# Design review: a minibinder against a putative bacterial acyltransferase

## The target and its site

The target is a putative acyltransferase from bacteria, and the chain used here may be only one domain of it. Acyltransferases move an acyl group from a donor onto another molecule.

Target sequence: MQRSTPPNWQLRTFEQLDVASLYRLIQARVAVFVVEQTCPYQELDGRDDQSIHIWAEDENLKVLAYARLLPPGLSYAEPSIGRVLTSAAGRGCGLGRELMQRALAECESRYPGQGVRISAQQYLEDFYRGLGFRTVRGPYLEDDIPHLEMLRPAAE

The site mixes several kinds of surface. One helix of the target offers Val32, Phe33, Glu36 and Gln37. A nearby strand and loop run from Gly82 to Thr86, followed by a glycine-rich turn from Arg91 to Arg97. Beside these lies a largely aromatic patch made of Tyr123, Leu124, Phe127 and Tyr128, with charged Asp126 in its midst. Glu142 and Asp143 add negative charge at one edge.

The binder is a 68-residue minibinder with three helices and a C-terminal tail.

Starting binder sequence: QKTEEEKRQEARDFFNRKVKEIKAEAEAQGHKLDSLSYADKAAIVAAWKKAGGKLDDPFYDLFPYYTR

This is the structural model for those sequences.
């Protein structure tokens, strides 16, 4: 499926989010990680207020892709990227890789020289390897879903 | 050699076929499947790899999420 109109990319700290945008981002996360994945857990983990939020939206403000950038020291010593998703409307058109490329670029700009560490669902290992991540630990279960800890080394 | 659109169409067709099979199995057991489980997604990835499919963006773009 090809998009006829390029999406609008947004980048906001928590303080820069308005209430309506925050609501739409959380709605998209719950729809994917809790409802679609059929995985009940506390999705609002107390880290959003220290995170950078990056997402793509269509002309009606529907969220197509989203990620949360966590600063060094919050989840790992390195900066991290989590809550990576594409919504149903955002699938099949390359937004997943574009999202990650934009998120990685933002991490390097804000936290130069530190690399990026993630906890990725195991079935996506080769997707993340294509972005320069390597598996450093795992598999392990998070909410009964197999995960790998992966590290993308800092550019020198 | 295949164009990028041809690669995407092959991946979509394969993915949709597997989703249809999974839904049919669930319905035969009296369930209405609203979404794919982790095991379903992992099985689709494994089947695609076994069929000689490339584990690259045309295929991975079809999945709902990447990292929690």
């Amino acid at each position: 499926m090809q998009r006829s109109t390029p999406p609008n990319w947004q980048l906001r700290t928590f303080e820069q989010l308005d209430v309506a945008s925050l609501y739409r981002l959380i709605q998209a996360r719950v729809a994917v990680f809790v409802v679609e994945q059929t995985c009940p857990y506390q999705e609002l983990d107390g880290r959003d207020d220290q995170s950078i939020h990056i997402w793509a939206e269509d002309e009606n403000l529907k969220v197509l892709a989203y990620a949360r950038l966590l600063p060094p020291g919050l989840s790992y010593a390195e900066p991290s990227i989590g809550r990576v998703l594409t919504s149903a409307a955002g699938r099949g058109c390359g937004l997943g890789r574009e999202l990650m490329q934009r998120a990685l670029a933002e991490c390097e700009s804000r936290y130069p020289g530190q690399g990026v560490r993630i906890s990725a669902q195991q079935y996506l290992e080769d997707f993340y390897r294509g972005l320069g991540f390597r598996t450093v630990r795992g598999p392990y279960l998070e909410d009964d879903i197999p995960h790998l800890e992966m590290l993308r080394p800092a550019a020198e | 050699q295949k164009t990028e659109e041809e690669k995407r169409q092959e991946a979509r067709d394969f993915f949709n076929r597997k989703v249809k099979e999974i839904k049919a199995e669930a319905e035969a057991q009296g369930h209405k499947l609203d979404s794919l489980s982790y095991a379903d997604k992992a099985a689709i990835v494994a089947a695609w790899k076994k069929a000689g499919g490339k584990l690259d963006d045309p295929f991975y773009d079809l999945f709902p999420y990447y990292t929690r």

In the starting model, the binder's tail (residues 63 to 68) ran along the target's Arg83 to Thr86 stretch, pairing backbone to backbone in several places. Helix 3 faced the glycine turn and the aromatic patch, while helix 2 leaned on the target's Tyr123.

The structures and the binding effects described here are all computed, not measured, and any of them could be mistaken.

## Leu55Pro and Tyr65Phe

When we introduced Leu55Pro and Tyr65Phe together, what we saw was tighter predicted binding, and the pair became the working design. Residue 55 sits in the loop before helix 3. Leu55 had packed against the target's Asp126; Pro55 kept that contact and added a hydrogen bond from its backbone to Arg97. In the tail, Tyr65 had lain among Val32, Phe33, Gln37, Leu85 and Gln121, with its hydroxyl bonded to Gln37. Phe65 gave that up and packed on Val84, Thr86, Gly96, Leu124 and Phe127. A ring without a hydroxyl probably suits those mostly nonpolar neighbors, but the two mutations were not separated.

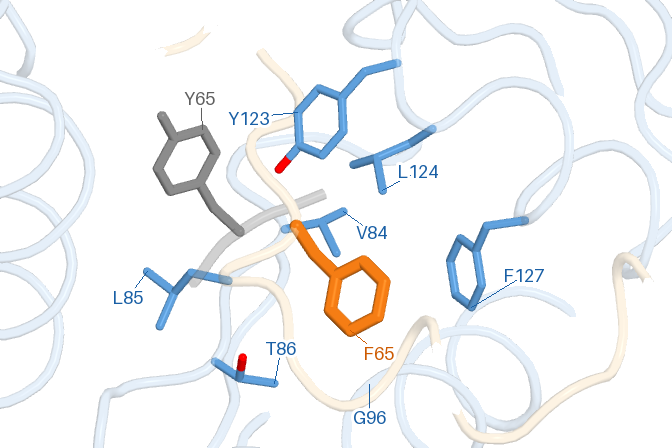
Close-up of Tyr65Phe, with the old side chain gray, the new one orange and the target's Val84, Leu85, Thr86, Gly96, Tyr123, Leu124 and Phe127 in blue. Dashes in these pictures mark polar contacts in a single prediction; only those that persist from model to model count as bonds in the text.

## Tyr66Val

Variant Tyr66Val was annotated as affinity-preserving in the predictions, and the working design stayed as it was. Residue 66 is in the tail, where Tyr66 packed on the target's Val32, Phe33, Gln37 and Gln121. Val66 made only light contact with a few residues, including Phe33, Val84 and Leu124, and neighboring Thr67 lost its hydrogen bond to Tyr128. The contacts do not explain why so much lost packing cost so little.

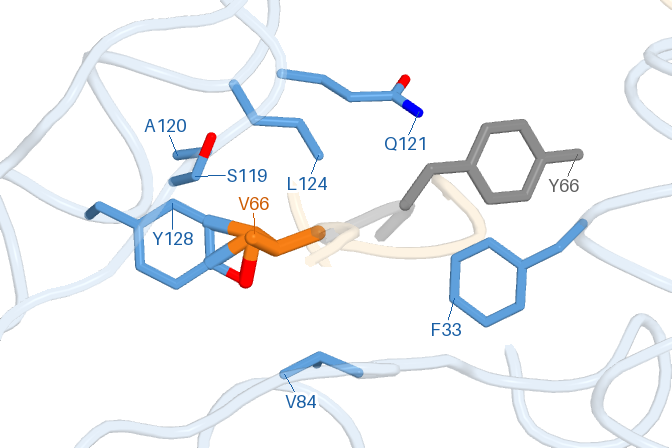
Close-up of Tyr66Val with the target's Phe33, Val84, Ser119, Ala120, Gln121, Leu124 and Tyr128.

## Tyr60Ser

Per the modelling, Tyr60Ser appeared to compromise binding, and it was not carried forward. Tyr60 sits on helix 3, where its ring packed on the target's Asp126 and Phe127. Ser60 kept only the Phe127 contact. The likely reason is size: serine is too small and polar to cover the aromatic surface that tyrosine had covered.

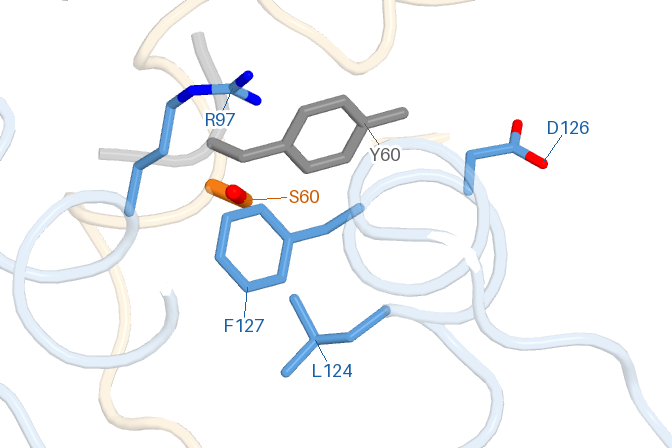
Close-up of Tyr60Ser with the target's Arg97, Leu124, Asp126 and Phe127.

## Arg8Lys and Pro64His

Arg8Lys combined with Pro64His rendered the binder less sticky toward the target, by prediction, so the working design was kept. On helix 1, Arg8 had brushed the target's Gly92, Cys93 and Gly94; Lys8 touched only Gln2, and lightly. In the tail, Pro64 had packed on Arg91 and paired backbone to backbone with Thr86. His64 lost that pairing, though it packed on Glu36 and Arg91 and hydrogen-bonded to Arg91. Phe65 also shifted, leaving Gly96, Leu124 and Phe127 for Val32 and Gln37. The contacts do not show which change did the harm.

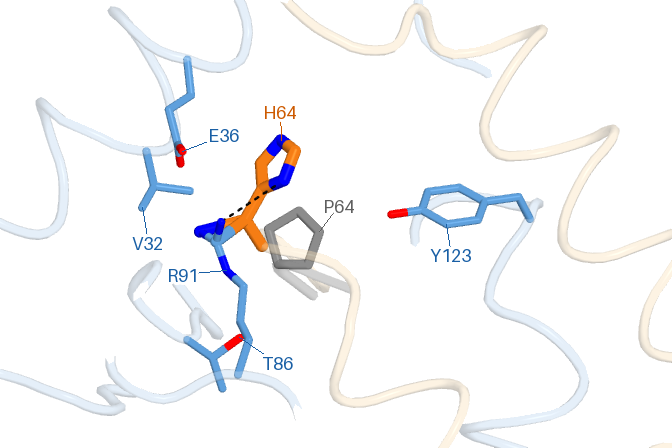
Close-up of Pro64His with the target's Val32, Glu36, Thr86, Arg91 and Tyr123.

## Lys49Tyr and Pro64Val

When we introduced Lys49Tyr and Pro64Val, what we saw was looser predicted binding, and neither was kept. Lys49, on helix 2, had formed a salt bridge with the target's Asp126. Tyr49 still packed there but carries no charge to complete the bridge, which may have contributed to the loss. Val64 lost the backbone pairing with Thr86 and only grazed its surroundings, and Phe65 again moved away from Gly96, Leu124 and Phe127. A new hydrogen bond from the Asp61 side chain to the backbone of Gly96 did not make up the difference.

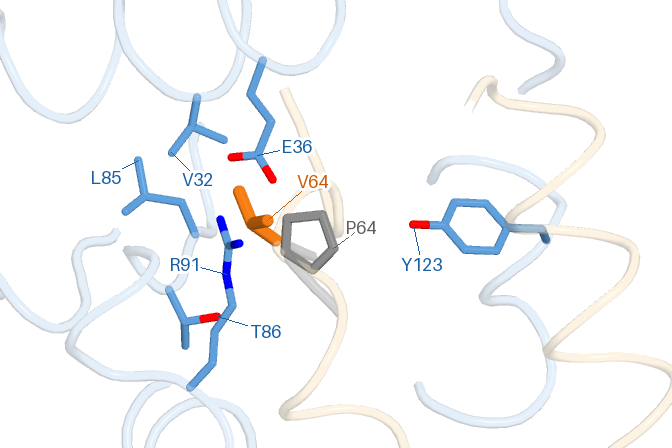
Close-up of Pro64Val with the target's Val32, Glu36, Leu85, Thr86, Arg91 and Tyr123.

## Leu62Phe

Variant Leu62Phe was annotated as affinity-enhancing in the predictions, and it was added to the working design. Residue 62 is on helix 3, facing the glycine turn. Leu62 had only grazed the target's Arg91 and Gly92, whereas Phe62 packed firmly on Gly92. The binder's Arg8 also gained a side-chain hydrogen bond to the backbone of Gly92. A larger nonpolar ring probably fills space beside a residue that has no side chain of its own.

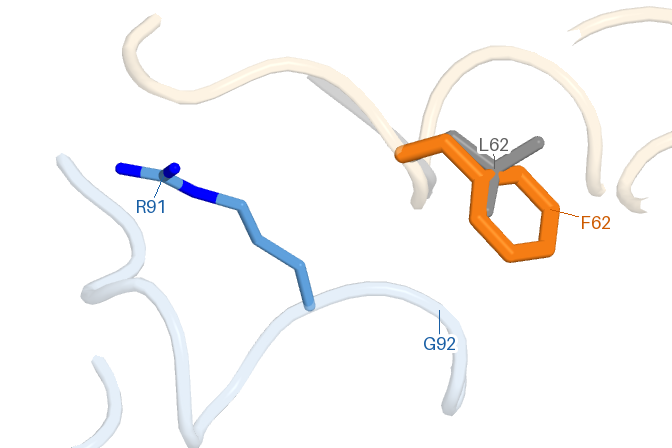
Close-up of Leu62Phe with the target's Arg91 and Gly92.

## Lys49His and Tyr66Phe

Per the modelling, Lys49His with Tyr66Phe appeared to compromise binding, and the working design was unchanged. On helix 2, His49 replaced the lysine's salt bridge to the target's Asp126 with a hydrogen bond, while still packing there. In the tail, Phe66 lost the backbone pairing with Val84 that Tyr66 had made, and lightly touched Val84, Gln121 and Leu124. The weaker charge pairing at Asp126 may have played a part, but the two mutations cannot be told apart.

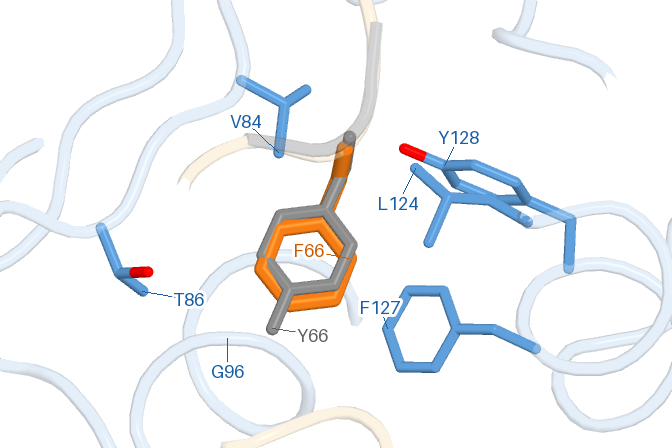
Close-up of Tyr66Phe with the target's Val84, Thr86, Gly96, Leu124, Phe127 and Tyr128.

## Asp61Thr

Asp61Thr rendered the binder far less sticky toward the target, by prediction, and it was dropped. Asp61, on helix 3, packed on the target's Gly92 and Gly94, paired with Gly92 through the backbone, and used its side chain to hydrogen-bond to the backbone of Gly94. Thr61 kept the pairing and reached the backbones of Cys93 and Gly94, but it no longer packed on Gly94, and Arg8 lost its contacts with Gly92 and Cys93. Since hydrogen bonds remained, the missing negative charge is a plausible culprit.

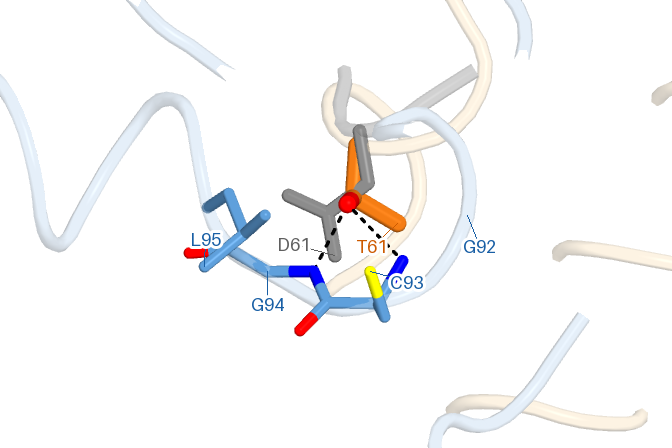
Close-up of Asp61Thr with the target's Gly92, Cys93, Gly94 and Leu95.

## Tyr38Ser and Phe65Tyr

When we introduced Tyr38Ser and Phe65Tyr, what we saw was looser predicted binding, and the working design kept both original residues. Tyr38, on helix 2, had packed on the target's Tyr123, Ile145 and Pro146 and hydrogen-bonded to the backbone of Tyr123. Ser38 barely reached Ile145 and Pro146, probably because it is so much smaller. In the tail, Tyr65 regained packing on Val32, Phe33, Gln37 and Gln121, along with its bond to Gln37. Those extra contacts did not rescue the design, though the share owed to each mutation is unknown.

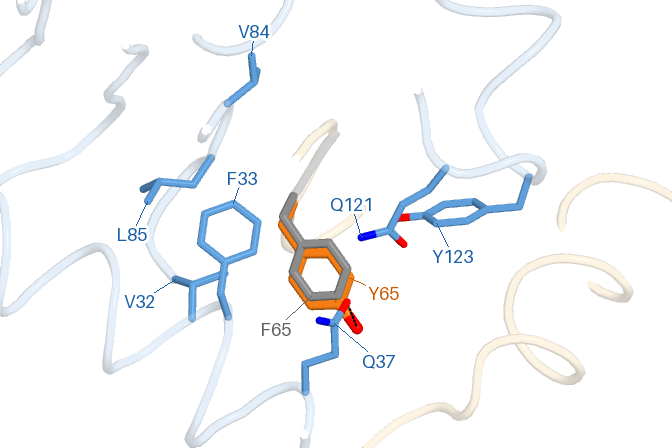
Close-up of Phe65Tyr with the target's Val32, Phe33, Gln37, Val84, Leu85, Gln121 and Tyr123.

## Ser35Tyr

Variant Ser35Tyr was annotated as affinity-enhancing in the predictions, and it joined the working design. Residue 35 lies in the loop leading into helix 2. Ser35 had packed on the target's Glu36 and hydrogen-bonded to its backbone. Tyr35 gave up that bond but packed on both Val35 and Glu36. The larger side chain probably covers more of the target's helix than serine could. Elsewhere, Arg12 gained a side-chain hydrogen bond to the backbone of Gly92, and Tyr66 paired with the backbone of Gln121.

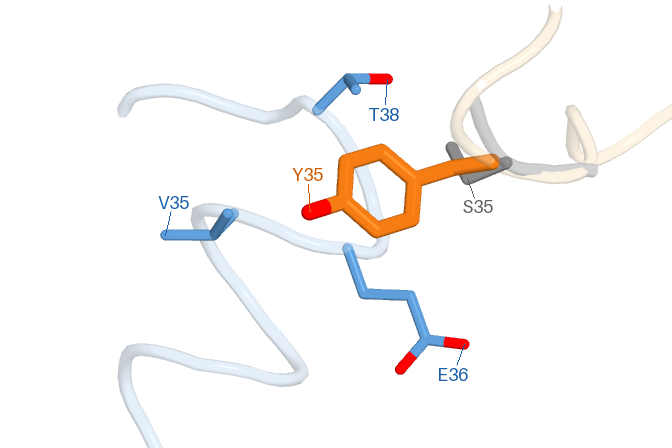
Close-up of Ser35Tyr with the target's Val35, Glu36 and Thr38.

## Tyr66Leu

Per the modelling, Tyr66Leu appeared to be neutral, and the working design was left alone. Tyr66 had packed on the target's Val84, Leu124, Phe127 and Tyr128, with backbone pairing to Val84 and Gln121. Leu66 packed on Phe33 and Gln121 and kept only the Gln121 pairing, while Arg12 lost its bond to Gly92. Leucine is still nonpolar and fairly bulky, so its new packing may have offset what was lost.

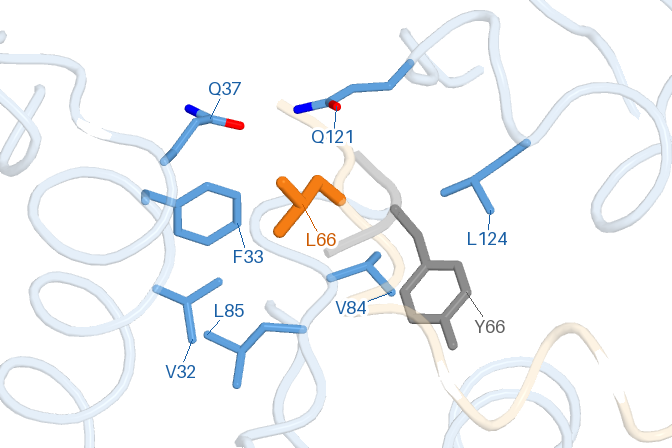
Close-up of Tyr66Leu with the target's Val32, Phe33, Gln37, Val84, Leu85, Gln121 and Leu124.

## Pro64Lys

Pro64Lys rendered the binder far less sticky toward the target, by prediction, and it was rejected. Pro64 had packed on the target's Glu36 and Arg91 and paired with the backbone of Thr86. With Lys64, the model could not settle on a trustworthy placement of the binder, so there are no new contacts to interpret. Placing a positive charge near Arg91 may have hurt, but that remains a guess.

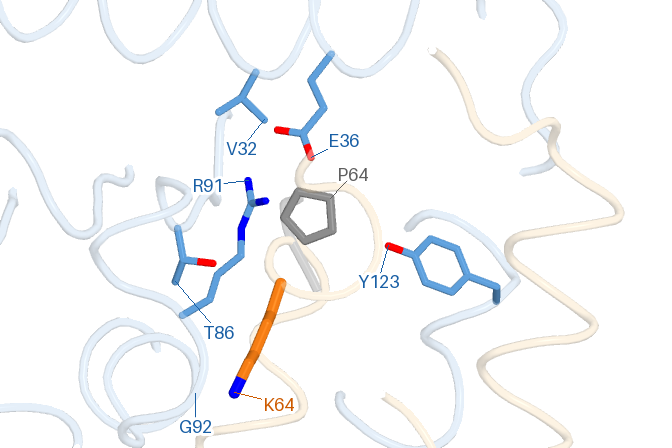
Close-up of Pro64Lys, laid onto the earlier design's pose, with the target's Val32, Glu36, Thr86, Arg91, Gly92 and Tyr123.

## Val45Thr and Tyr60Glu

When we introduced Val45Thr and Tyr60Glu, what we saw was much looser predicted binding, and neither was carried forward. On helix 2, Val45 had packed on the target's Tyr123, which Thr45 barely touched. On helix 3, Glu60 still packed on Phe127, as Tyr60 had. Even so, it set a negative charge near the target's Asp126, a likely source of repulsion. Because the mutations came together, the size of the loss cannot be pinned on either.

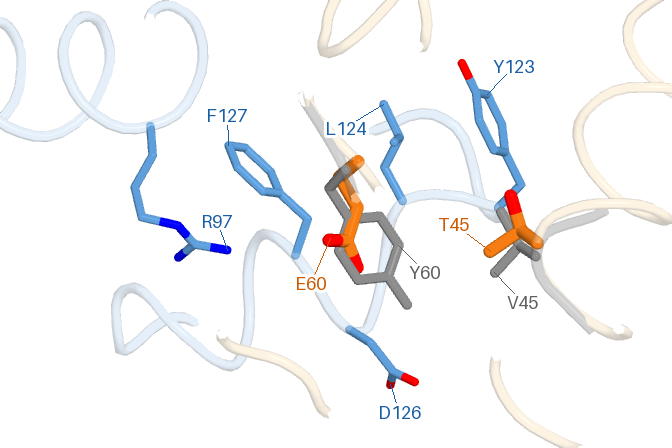
Close-up of Tyr60Glu and Val45Thr with the target's Arg97, Tyr123, Leu124, Asp126 and Phe127.

## Asp57Glu and Phe62Met

Variant Asp57Glu with Phe62Met was annotated as strongly affinity-lowering in the predictions, and the working design stood. Residue 57, in the loop before helix 3, touched the target's Arg97 only lightly in both versions. On helix 3, Phe62 had packed on Gly92, while Met62 merely grazed Arg91 and Gly92. Losing the aromatic ring may explain part of the drop, but the contacts do not account for its full size.

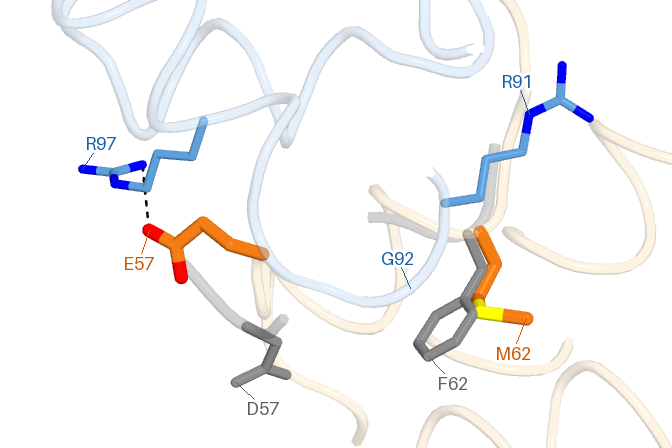
Close-up of Phe62Met and Asp57Glu with the target's Arg91, Gly92 and Arg97.

## Asp61Glu and Pro64Glu

Per the modelling, Asp61Glu with Pro64Glu appeared to compromise binding, and both were dropped. Glu61 kept the backbone pairing and packing that Asp61 had made at the target's glycine turn, and its side chain bonded to the backbones of Cys93 and Gly94. Glu64 kept the pairing with Thr86 but came close to the target's Glu36. Two like charges there probably repel, although the longer acid at 61 may also have contributed.

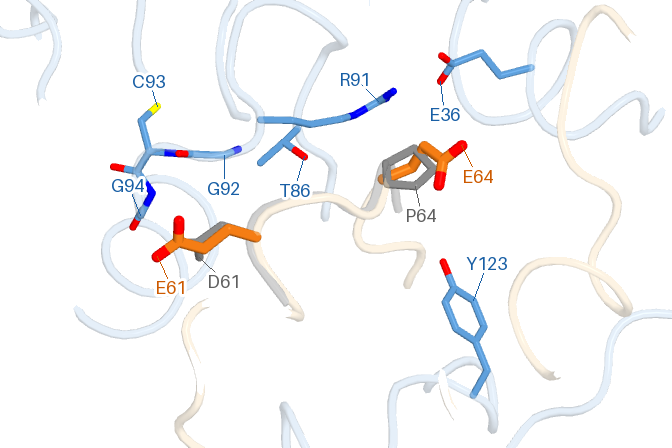
Close-up of Pro64Glu and Asp61Glu with the target's Glu36, Thr86, Arg91, Gly92, Cys93, Gly94 and Tyr123.

## Lys41Gln

Lys41Gln rendered the binder no more or less sticky toward the target, by prediction, and the working design kept its lysine. Residue 41 is on helix 2, and both side chains packed on the target's Tyr123. That shared contact suggests the lysine's charge mattered little here. Farther off, Arg68 lost a salt bridge with Glu142, while Phe63 gained packing on Leu124.

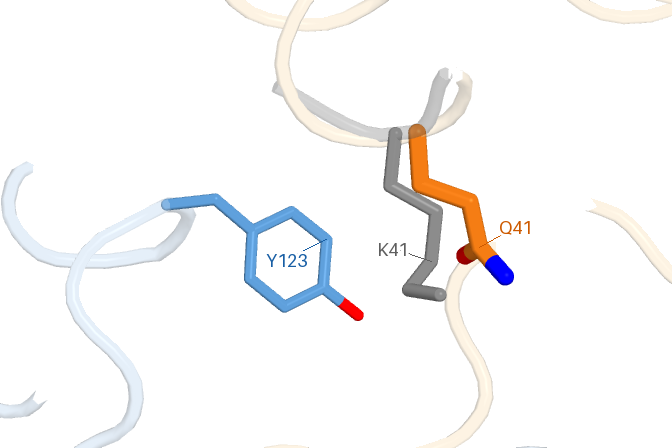
Close-up of Lys41Gln with the target's Tyr123.

## Lys41Tyr and Asp56Gly

When we introduced Lys41Tyr and Asp56Gly, what we saw was much tighter predicted binding, and the pair entered the working design. Tyr41 packed on the target's Tyr123, as Lys41 had, but now with one aromatic ring against another, which probably suits that surface better. In the loop before helix 3, Asp56 had only brushed Arg97, whereas Gly56 paired backbone to backbone with Asp126. Nearby, Pro55 reached Arg129 but lost its bond to Arg97, and Lys49 let go of Asp126. The benefit cannot be divided between the two mutations.

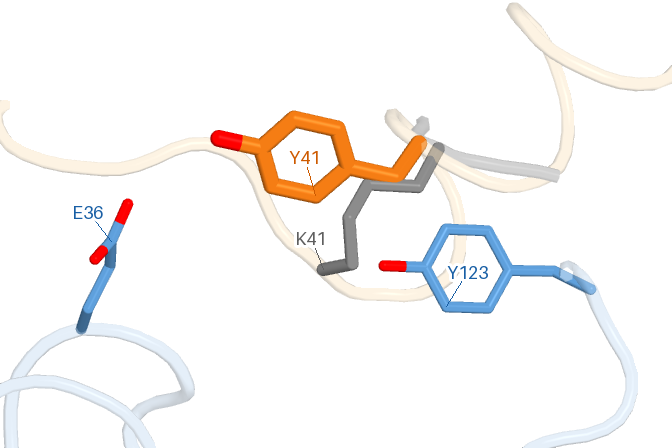
Close-up of Lys41Tyr with the target's Glu36 and Tyr123.

## Lys50Ala

Variant Lys50Ala was annotated as affinity-preserving in the predictions, and the working design did not change. Residue 50 is on helix 2, and neither lysine nor alanine made steady contact with the target. A side chain that does not reach the target has little direct way to affect binding.

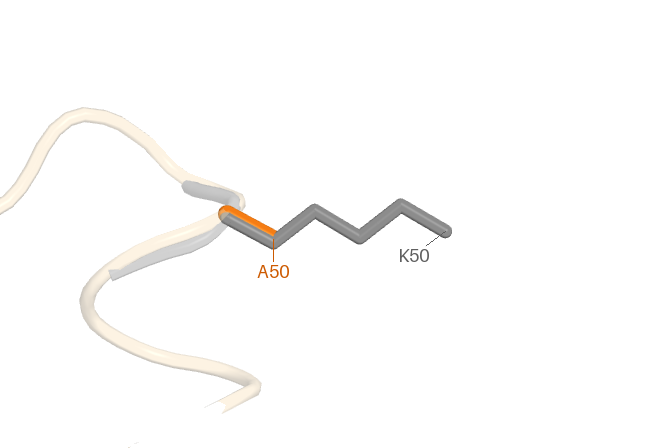
Close-up of Lys50Ala, where no target residue lies close enough to be drawn.

## The final design

The best design by prediction was the one carrying Ser35Tyr, Lys41Tyr, Leu55Pro, Asp56Gly, Leu62Phe and Tyr65Phe. Its predicted binding was far tighter than the starting design's, and its modelled interface was confident.

Final binder sequence: QKTEEEKRQEARDFFNRKVKEIKAEAEAQGHKLDYLSYADYAAIVAAWKKAGGKPGDPFYDFFPFYTR

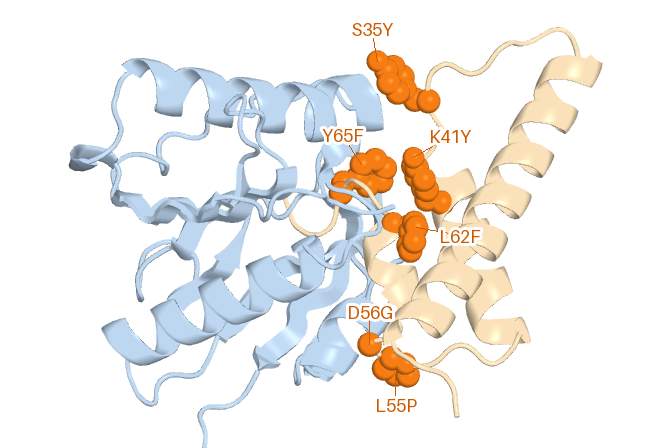
The whole final complex, with the target pale blue, the binder pale orange and the side chains that differ from the start shown as orange spheres.

## What this target wants from a binder

The predictions favor aromatic side chains wherever helices 2 and 3 meet the target. Tyrosine at 60 covers Leu124, Asp126 and Phe127, and serine alone weakened it. Phenylalanine at 62 fills the space by Gly92 better than leucine did. Tyrosine at 35 spreads over the target's Val35 and Glu36. Tyrosines at 38 and 41 both rest on Tyr123, though their value was seen only in paired mutations; at 41, glutamine simply matched lysine.

Position 61 wants aspartate facing the glycine turn. Threonine was far worse there, and glutamate was tested only alongside another change.

In the tail, proline at 64 is the safest choice. Lysine alone was far worse, and histidine, valine and glutamate all appeared in weaker pairs. Phenylalanine at 65 was favored over tyrosine in both directions tried, but never in isolation. Position 66 is forgiving: valine and leucine held steady, and phenylalanine fell only in company with Lys49His.

The loop before helix 3 did well with proline at 55 and glycine at 56, each introduced with a partner, so their separate worth is open. Lysine at 49 may help through Asp126, yet the final design did well without that contact.

The predictions advise against small polar residues where a ring covers the aromatic patch, and against added negative charge near the target's Glu36 or Asp126. Positions such as 50, which do not touch the target, offer room for changes made for other reasons.